# Designing an antibody against a Chryseobacterium protein

Our target is a protein from Chryseobacterium annotated as a tissue inhibitor of metalloproteinase. The site we are looking at spans strands and loops, with a hydrophobic patch beside an acidic side chain. Our binder is an antibody Fv, with a heavy chain (HC) and a light chain (LC).

Target sequence: MKYLFLILFSAIGIQCTVKNETAYFDHRFVVIDAKIFKIEEKSNMIVYHFKNTKLAGIFASEKKCDQSLKSWKKIKLNKSYKLILSPMIIANTRASAFDITINGDFIWSSDMKEKYYDNCNNVCGNKIYEIK

Starting antibody: VH: DVQLQESGPSLVKPSQTLSLTCSVTGDSITSLEWSWIRKFPGNRLEYMGYVNRSGAVYYNPSLKSRISITRDTSKNQYYLDLNSVTTEDTATYYCANFLGEYWGQGTLVTVSA VL: DIVLTQSPATLSVTPGNSVSLSCRASQSIDDYLHWYQQKSHESPRLLIKYASTRLSGIPSRFRGRGRGTRFRLSINSVETEDFGMYFCQQLYTLPPTFGGGTKLEIK

Predicted complex (target, then binder):
């Protein structure tokens, strides 16, 4: 059985992990405690830069996302959050030059020092679901 | 059960744009990473690019100025556009998820005057 | 780009005998190596992911091993349905590249 979690916002992606070895890579989430220190608003995306003592990273969120749940809180610059991140599926992004774009918005390139993450599962537009 | 189906023209003239559609059933296209791969005469496989779960795209640098990969999540489809084709773009084109677990049947596209 | 060199280019075998197919990477790719089978007029079929993990429904006669730069796919007691092309693919870095293939044919 291939696992693809149904992610409910009240049950954010982390508790949707299925214990099936064949689906192991499809459930790679990492929780990183980090400060959001830069926010770039693009045409369609909001690009978040974050860091802690071990790393710096980038993810993007669509501006148009469903924020109807009252549990979403507005993201504050220079505040630390627990980020539920989806790493890139490829192991080594530094071997060749390439860019990541979404809907024409430049997000990241392989020569930048920050590590790119494919998604932040507890961020929706300008809001975050805070976990303890 | 995830299934993929390529559709589009089988014949394209040089200098035109090759446009293909991959229709996905059995899962949402936002659940996986989706690729375009082509196989040339002589059995050489070339990875063209992929779109991730958030809609971010990667293009093989060999194709960067000519390739576009897009998706429509409401139709559960993703697309390949390859501009300015030549006879060297004649190949069988496949859609597949990034990890290669699911493949379409492939569609032969011939570029000929 | 990481080059994958497959050998031999063609392997002739009588059904019932065992074979081993080679894939060599131009640099270490750890275990990020997939094996595919492609029969005539069919799409590639993923057999082995991450060097050694067989996909569900793949017969146990298929066995993958290797790490780093040298990888092998073994087929114990080849059956008539096994004839066709075999490709390796690395997913260590972008672009994910393929080997040139090994044709497995009846002797």
């Amino acid at each position: 059985m291939k696992y693809l979690f149904l992610i409910l916002f009240s049950a954010i992606g982390i508790q949707c992990t299925v214990k099936n070895e064949t689906a192991y890579f499809d459930h790679r989430f990492v929780v990183i405690d980090a400060k959001i220190f830069k926010i770039e608003e693009k045409s369609n995306m909001i690009v978040y830069h974050f860091k802690n003592t071990k790393l710096a990273g980038i993810f993007a969120s669509e501006k148009k996302c469903d924020q109807s749940l009252k549990s979403w809180k507005k993201i504050k610059l220079n505040k630390s959050y627990k980020l539920i991140l989806s790493p890139m599926i490829i192991a080594n992004t530094r071997a060749s030059a390439f860019d990541i774009t979404i809907n024409g918005d430049f997000i990241w390139s392989s020569d930048m020092k920050e590590k790119y993450y494919d998604n932040c599962n507890n961020v929706c537009g300008n809001k975050i679901y805070e976990i303890k | 059960d995830v299934q993929l189906q390529e559709s589009g023209p089988s014949l394209v003239k040089p200098s035109q744009t090759l446009s293909l559609t991959c229709s996905v059933t059995g899962d949402s296209i936002t659940s996986l990473e989706w690729s375009w791969i082509r196989k040339f005469p002589g059995n050489r496989l070339e990875y063209m690019g992929y779109v991730n779960r958030s809609g971010a795209v990667y293009y093989n640098p060999s194709l960067k100025s000519r390739i576009s990969i897009t998706r429509d999540t409401s139709k559960n489809q993703y697309y390949l556009d390859l501009n300015s084709v030549t006879t060297e773009d004649t190949a069988t084109y496949y859609c597949a998820n990034f990890l290669g677990e699911y493949w379409g049947q492939g569609t032969l596209v011939t570029v000929s005057a | 780009d990481i080059v994958l060199t497959q050998s031999p280019a063609t392997l002739s075998v009588t059904p019932g005998n065992s074979v081993s197919l080679s894939c060599r990477a131009s640099q270490s790719i750890d275990d990020y190596l997939h094996w595919y089978q492609q029969k005539s007029h069919e799409s590639p079929r993923l057999l082995i992911k991450y060097a050694s993990t067989r996909l569900s429904g793949i017969p146990s006669r298929f066995r993958g091993r290797g790490r780093g730069t040298r990888f092998r796919l073994s087929i114990n007691s080849v059956e008539t349905e096994d004839f066709g092309m075999y490709f390796c693919q690395q997913l260590y870095t972008l672009p994910p590249t393929f080997g040139g293939g090994t044709k497995l044919e009846i002797k």

Numbering runs sequentially along each chain and follows no antibody convention. All structures and outcomes here come from computation, and none from experiment.

At the start, HC Glu33, Phe98 and Leu99 gather around target Ile89, while HC Asn52 and Ser54 hydrogen bond to target Asp118. The third binding loop of the LC lies along the target from Ile90 to Phe98. We compare each design with the best so far, which we call the reference.

## 1. HC Glu33 to Trp

We begin with HC Glu33 to Trp, and the predicted effect is strongly negative. The glutamate rests against target Ile89, close to the like charge of Asp118. Tryptophan removes that charge, yet the model can no longer place the antibody reliably. The double ring is probably too bulky here.

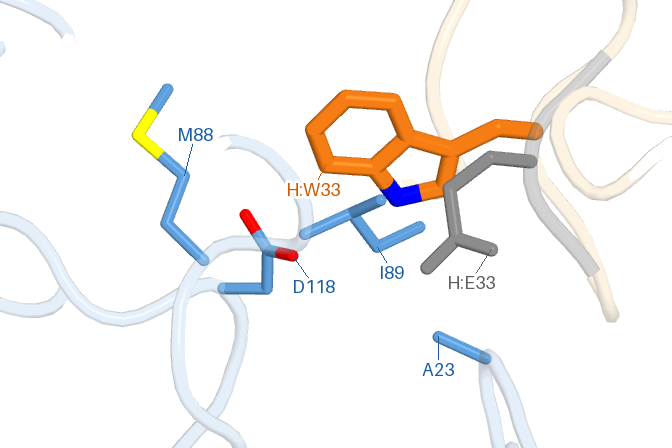
HC Glu33 to Trp near target Ile89 and Asp118, with the old side chain gray, the new one orange and the target blue. Dashes in these pictures mark polar contacts in a single prediction; the description keeps to bonds found in a majority of the models.

## 2. HC Asn52 to Arg, LC Tyr32 to Met and Thr93 to Ser

This design combines HC Asn52 to Arg with LC Tyr32 to Met and Thr93 to Ser, and it badly underperforms in silico. In the reference, the asparagine bonds to target Asp118, the tyrosine touches target Ala91, and the threonine bonds to the backbone of target Asn92. The variant yields no dependable complex, so we cannot single out a cause.

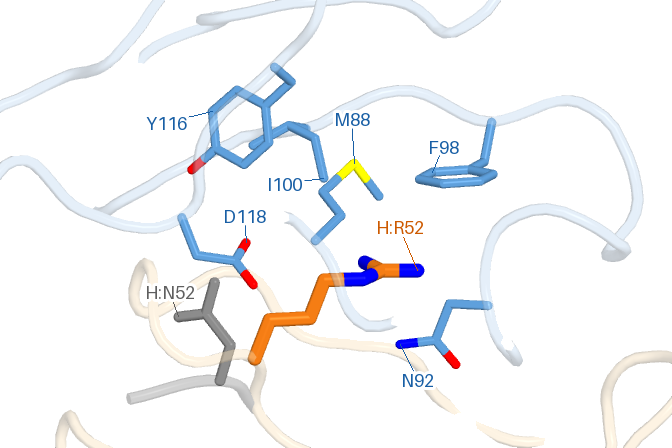
HC Asn52 to Arg, with target Ile100, Tyr116 and Asp118.

## 3. HC Asn52 to Gln and Ser54 to Gly

With HC Asn52 to Gln and Ser54 to Gly, the antibody is more likely to bind, by the model. Glutamine stays against target Asp118 without the asparagine's hydrogen bond, while glycine bonds to that aspartate backbone to backbone. Elsewhere, HC Arg53 reaches target Asn119 and LC Thr93 bonds to target Ser96, though HC Ala56 leaves target Ile102. Glycine's flexibility may help the loop settle, but neither replacement is tested alone. Both enter the new reference.

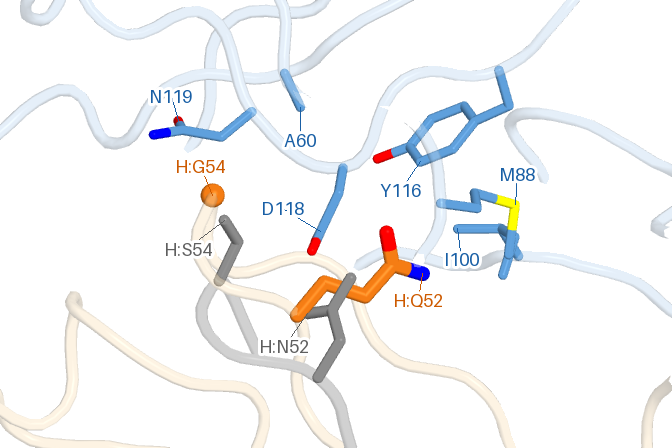
HC Asn52 to Gln and Ser54 to Gly, with target Tyr116, Asp118 and Asn119.

## 4. HC Glu33 to Gln

Next comes HC Glu33 to Gln, which outperforms the reference in silico by a wide margin. Both side chains lie against target Ile89 and Asp118. But where glutamate brings a negative charge near the aspartate, glutamine offers a neutral amide and forms a hydrogen bond. We can infer that repulsion becomes attraction with almost no change in size. This design is now the reference.

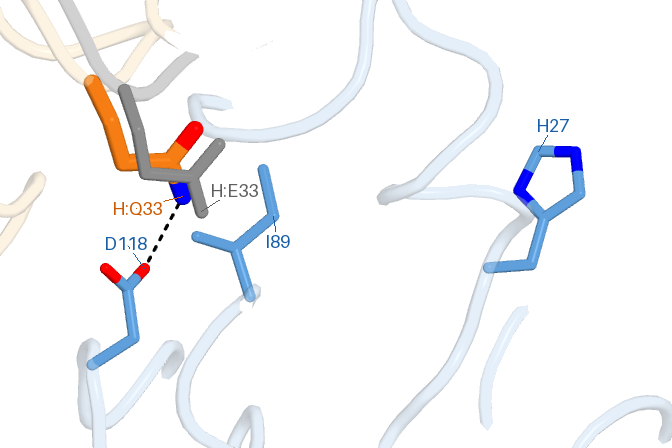
HC Glu33 to Gln, with target His27, Ile89 and Asp118.

## 5. HC Gln33 to Arg and Gly54 to Leu

For HC Gln33 to Arg together with Gly54 to Leu, the predicted effect is sharply negative. Both original residues hydrogen bond to target Asp118, and without them no convincing arrangement emerges. You might expect arginine to suit an aspartate, but it may be too long, or leucine may obstruct the close backbone approach.

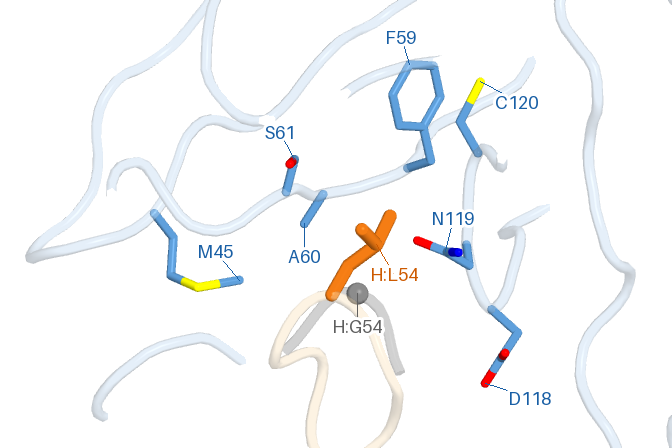
HC Gly54 to Leu, laid onto the earlier design's pose, with target Ala60, Asp118 and Asn119.

## 6. HC Leu99 to Tyr

By the model, HC Leu99 to Tyr makes the antibody far less likely to bind. Leucine makes a hydrophobic contact with target Ile89, whereas with tyrosine the antibody's position becomes uncertain. A longer, rigid side chain with a polar tip may fit poorly here.

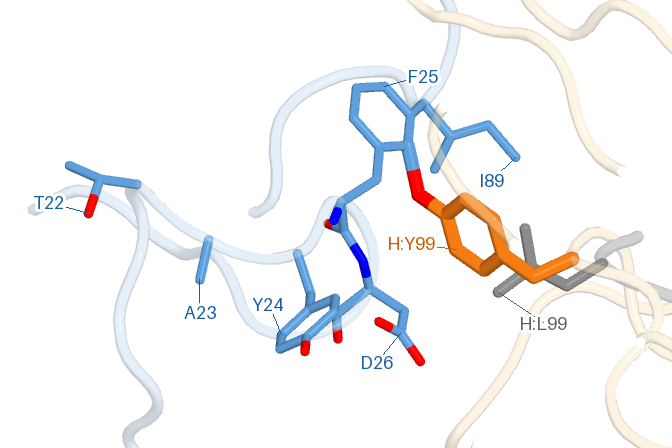
HC Leu99 to Tyr, with target Thr22, Phe25 and Ile89.

## 7. HC Gln33 to Glu and Arg53 to Ile, LC Leu94 to Ala

Now we take HC Gln33 to Glu, HC Arg53 to Ile and LC Leu94 to Ala, and the design greatly underperforms in silico. Glutamate restores the like charge beside target Asp118. Arginine had a salt bridge to that aspartate and a hydrogen bond to target Ser86, but isoleucine keeps only the contact with target Asn119. Alanine still meets target Ser96 and Phe98 but falls short of Ile90. Any of these losses could matter, and new contacts from HC Gln52 and Phe98 apparently do not compensate.

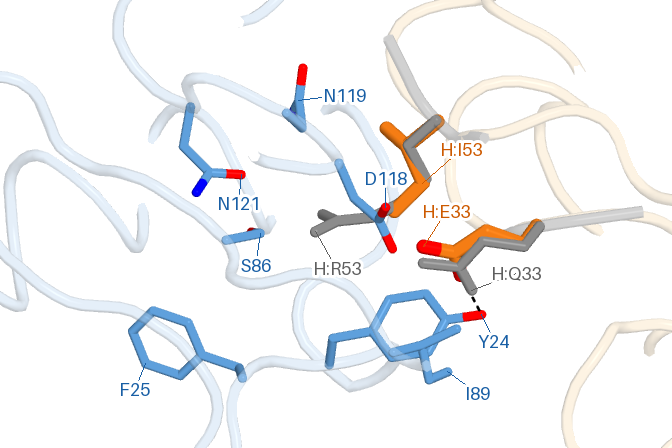
HC Arg53 to Ile and Gln33 to Glu, with target Ser86, Ile89, Asp118 and Asn119.

## 8. HC Tyr58 to Trp and Leu99 to Ile, LC Tyr92 to His

Combining HC Tyr58 to Trp, HC Leu99 to Ile and LC Tyr92 to His has a large negative predicted effect. Tryptophan keeps the contact with target Phe98, but isoleucine trades target Ile89 for Thr22. Histidine remains against target Ala91 and Asn92 without the tyrosine's hydrogen bonds. HC Gln33 and Arg53 also lose hydrogen bonds to target Asp118, which suggests that the disturbance spreads across the interface.

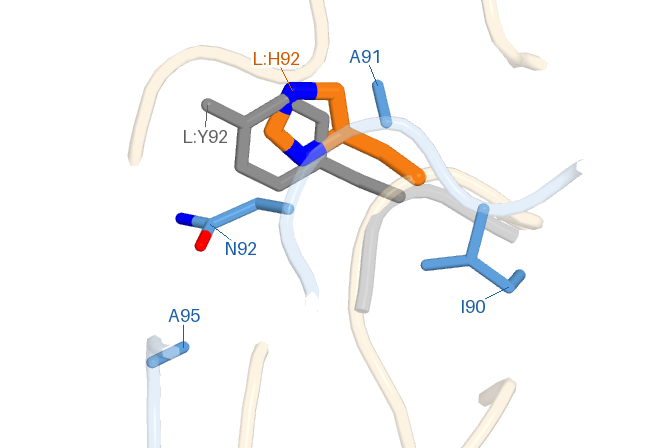
LC Tyr92 to His, with target Ile90, Ala91, Asn92 and Ala95.

## 9. HC Gln52 to Ser, LC Pro96 to Val

Pairing HC Gln52 to Ser with LC Pro96 to Val leaves the antibody much less likely to bind, by the model. Glutamine leans on target Tyr116 and Asp118, while the proline has no consistent target contact. The variant finds no reliable placement. Serine may be too short, or the proline may be needed to shape its loop.

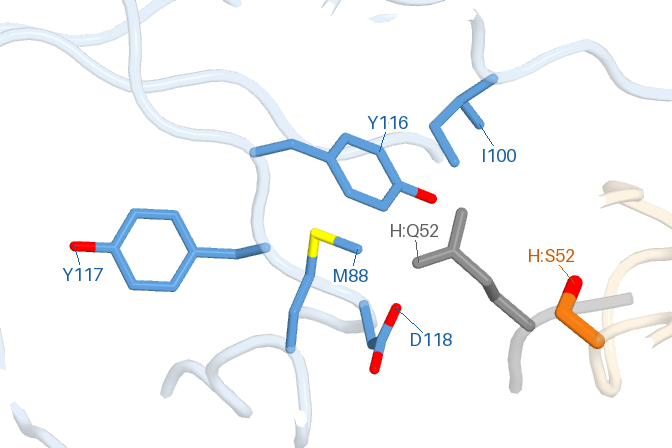
HC Gln52 to Ser, with target Ile100, Tyr116 and Asp118.

## 10. HC Leu99 to Phe and Tyr102 to His, LC Tyr50 to Thr

Here we have HC Leu99 to Phe, HC Tyr102 to His and LC Tyr50 to Thr, and the predicted effect is strongly negative. Phenylalanine keeps target Ile89 and adds Phe25. However, histidine loses a glancing contact with target Glu21, and threonine no longer reaches target Tyr24. Packing also lapses between HC Arg53 and target Asp118, and between LC Tyr92 and target Ala91. These scattered losses seem to outweigh the added hydrophobic contact.

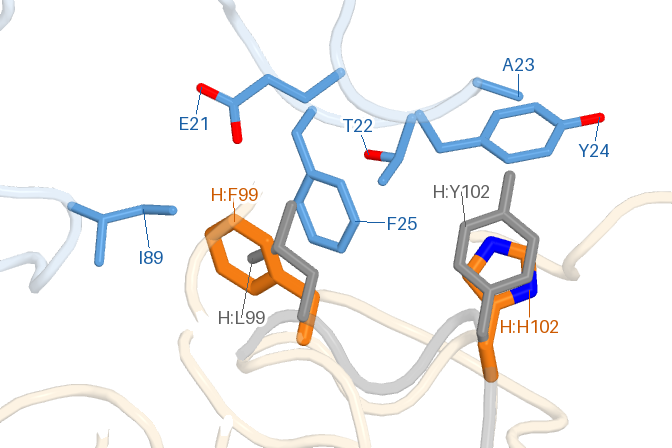
HC Leu99 to Phe and Tyr102 to His, with target Glu21, Phe25 and Ile89.

## 11. LC Tyr92 to Arg

On its own, LC Tyr92 to Arg underperforms severely in silico. Tyrosine lies against target Ala91 and Asn92 and pairs with their backbone. With arginine, the model cannot settle on a complex. Arginine could in principle make the same backbone bonds, so the ring may be what holds this segment in position.

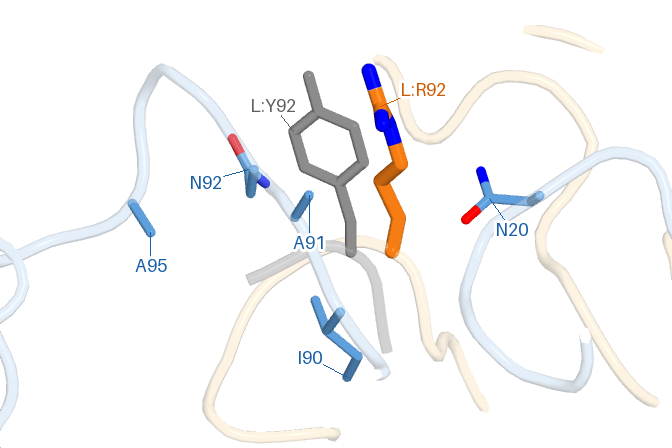
LC Tyr92 to Arg, with target Ile90, Ala91 and Asn92.

## 12. HC Arg53 to Tyr

The predicted effect of HC Arg53 to Tyr is negative, and large. The ring touches target His27 and Asn119 but gives up arginine's bonds to target Ser86 and Asp118, including the salt bridge. New hydrogen bonds from HC Gln52 to target Tyr116 and Asp118 do not rescue the design. This polar spot appears to prefer a flexible, positively charged donor.

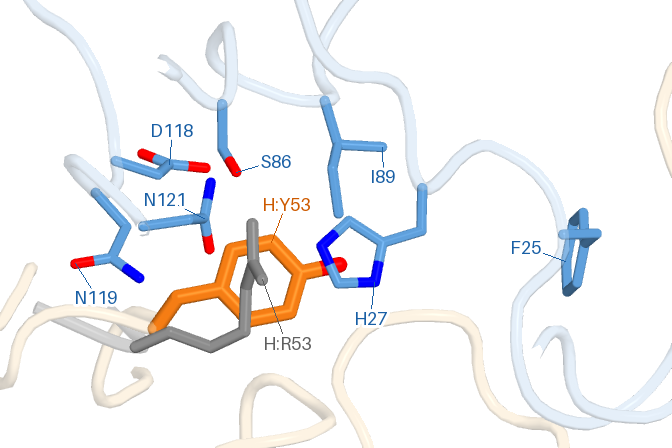
HC Arg53 to Tyr, with target His27, Ser86, Asp118 and Asn119.

## 13. LC Pro95 to Thr

With LC Pro95 to Thr, the model finds the antibody far less likely to bind. The proline makes no lasting contact with the target, and the variant has no trustworthy pose, so contacts do not explain this result. Perhaps proline's rigidity positions the neighboring LC Tyr92 and Leu94. Design 4 remains the reference.

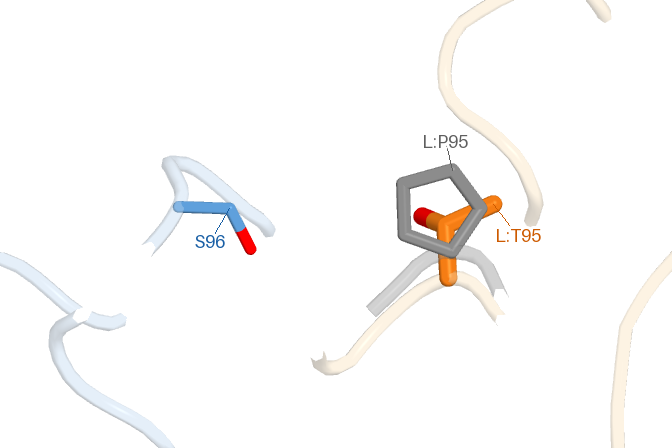
LC Pro95 to Thr, laid onto the earlier design's pose, with target Ser96.

## 14. HC Thr30 to Val, Val57 to Tyr and Tyr59 to His

A design with HC Thr30 to Val, Val57 to Tyr and Tyr59 to His outperforms the reference in silico. The new tyrosine preserves valine's backbone bond to target Thr101, rests against that residue, and bonds to the backbone of target Gly104. HC position 30 has no steady contact before or after, and HC position 59 only grazes the target. HC Gln52 gains target Ile100, while LC Tyr92 loses a hydrogen bond to target Asn92. HC Tyr57 is a plausible contributor, but no variant isolates it. All three replacements are kept.

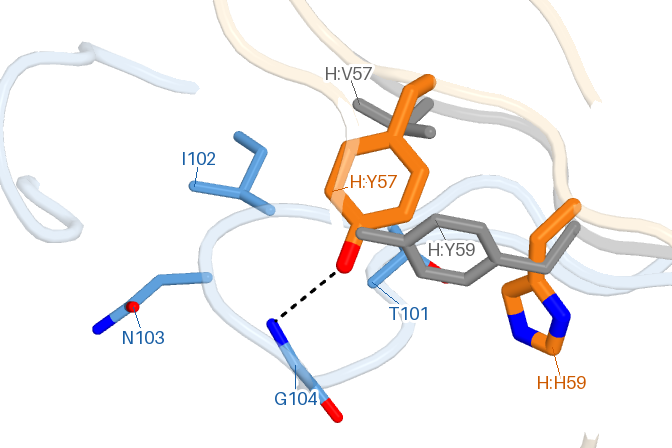
HC Val57 to Tyr and Tyr59 to His, with target Thr101, Ile102, Asn103 and Gly104.

## What this target wants from a binder

Design 14 is our best overall, with a confidently predicted interface, and it far outperforms the start in silico. It carries HC Val30, Gln33, Gln52, Gly54, Tyr57 and His59, with the LC unchanged.

Final antibody: VH: DVQLQESGPSLVKPSQTLSLTCSVTGDSIVSLQWSWIRKFPGNRLEYMGYVQRGGAYYHNPSLKSRISITRDTSKNQYYLDLNSVTTEDTATYYCANFLGEYWGQGTLVTVSA VL: DIVLTQSPATLSVTPGNSVSLSCRASQSIDDYLHWYQQKSHESPRLLIKYASTRLSGIPSRFRGRGRGTRFRLSINSVETEDFGMYFCQQLYTLPPTFGGGTKLEIK

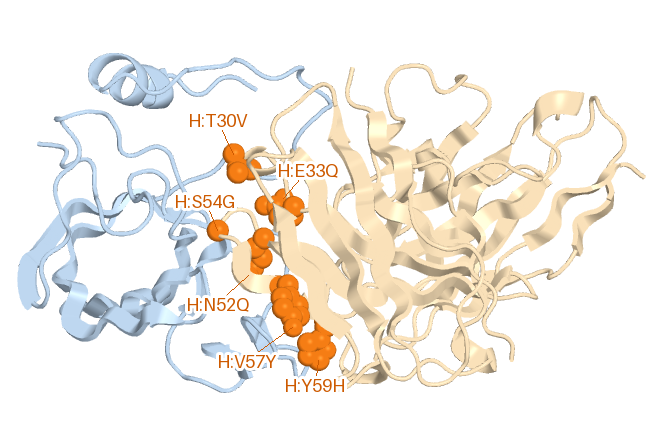
The final complex, with the target pale blue, the antibody pale orange and the side chains that differ from the start as orange spheres.

So what do the predictions favor? Around target Asp118, they favor hydrogen bond donors and no competing negative charge. The clearest evidence is for a neutral amide at HC 33 and arginine at HC 53, which in the final complex lies against the aspartate and bonds to target Ser86 and Asn121. HC Gln52 and Gly54 are supported as a pair.

On the hydrophobic patch, the favored design keeps HC Phe98 and Leu99 against target Ile89, and HC Tyr58 and LC Leu94 against target Phe98. Tyrosines at LC 92 and, more tentatively, HC 57 combine packing with backbone pairing.

The predictions argue against an acid or a very bulky ring at HC 33, tyrosine at HC 53 or 99, and arginine at LC 92. They also favor keeping LC Pro95, a reminder that a residue can matter without steadily touching the target.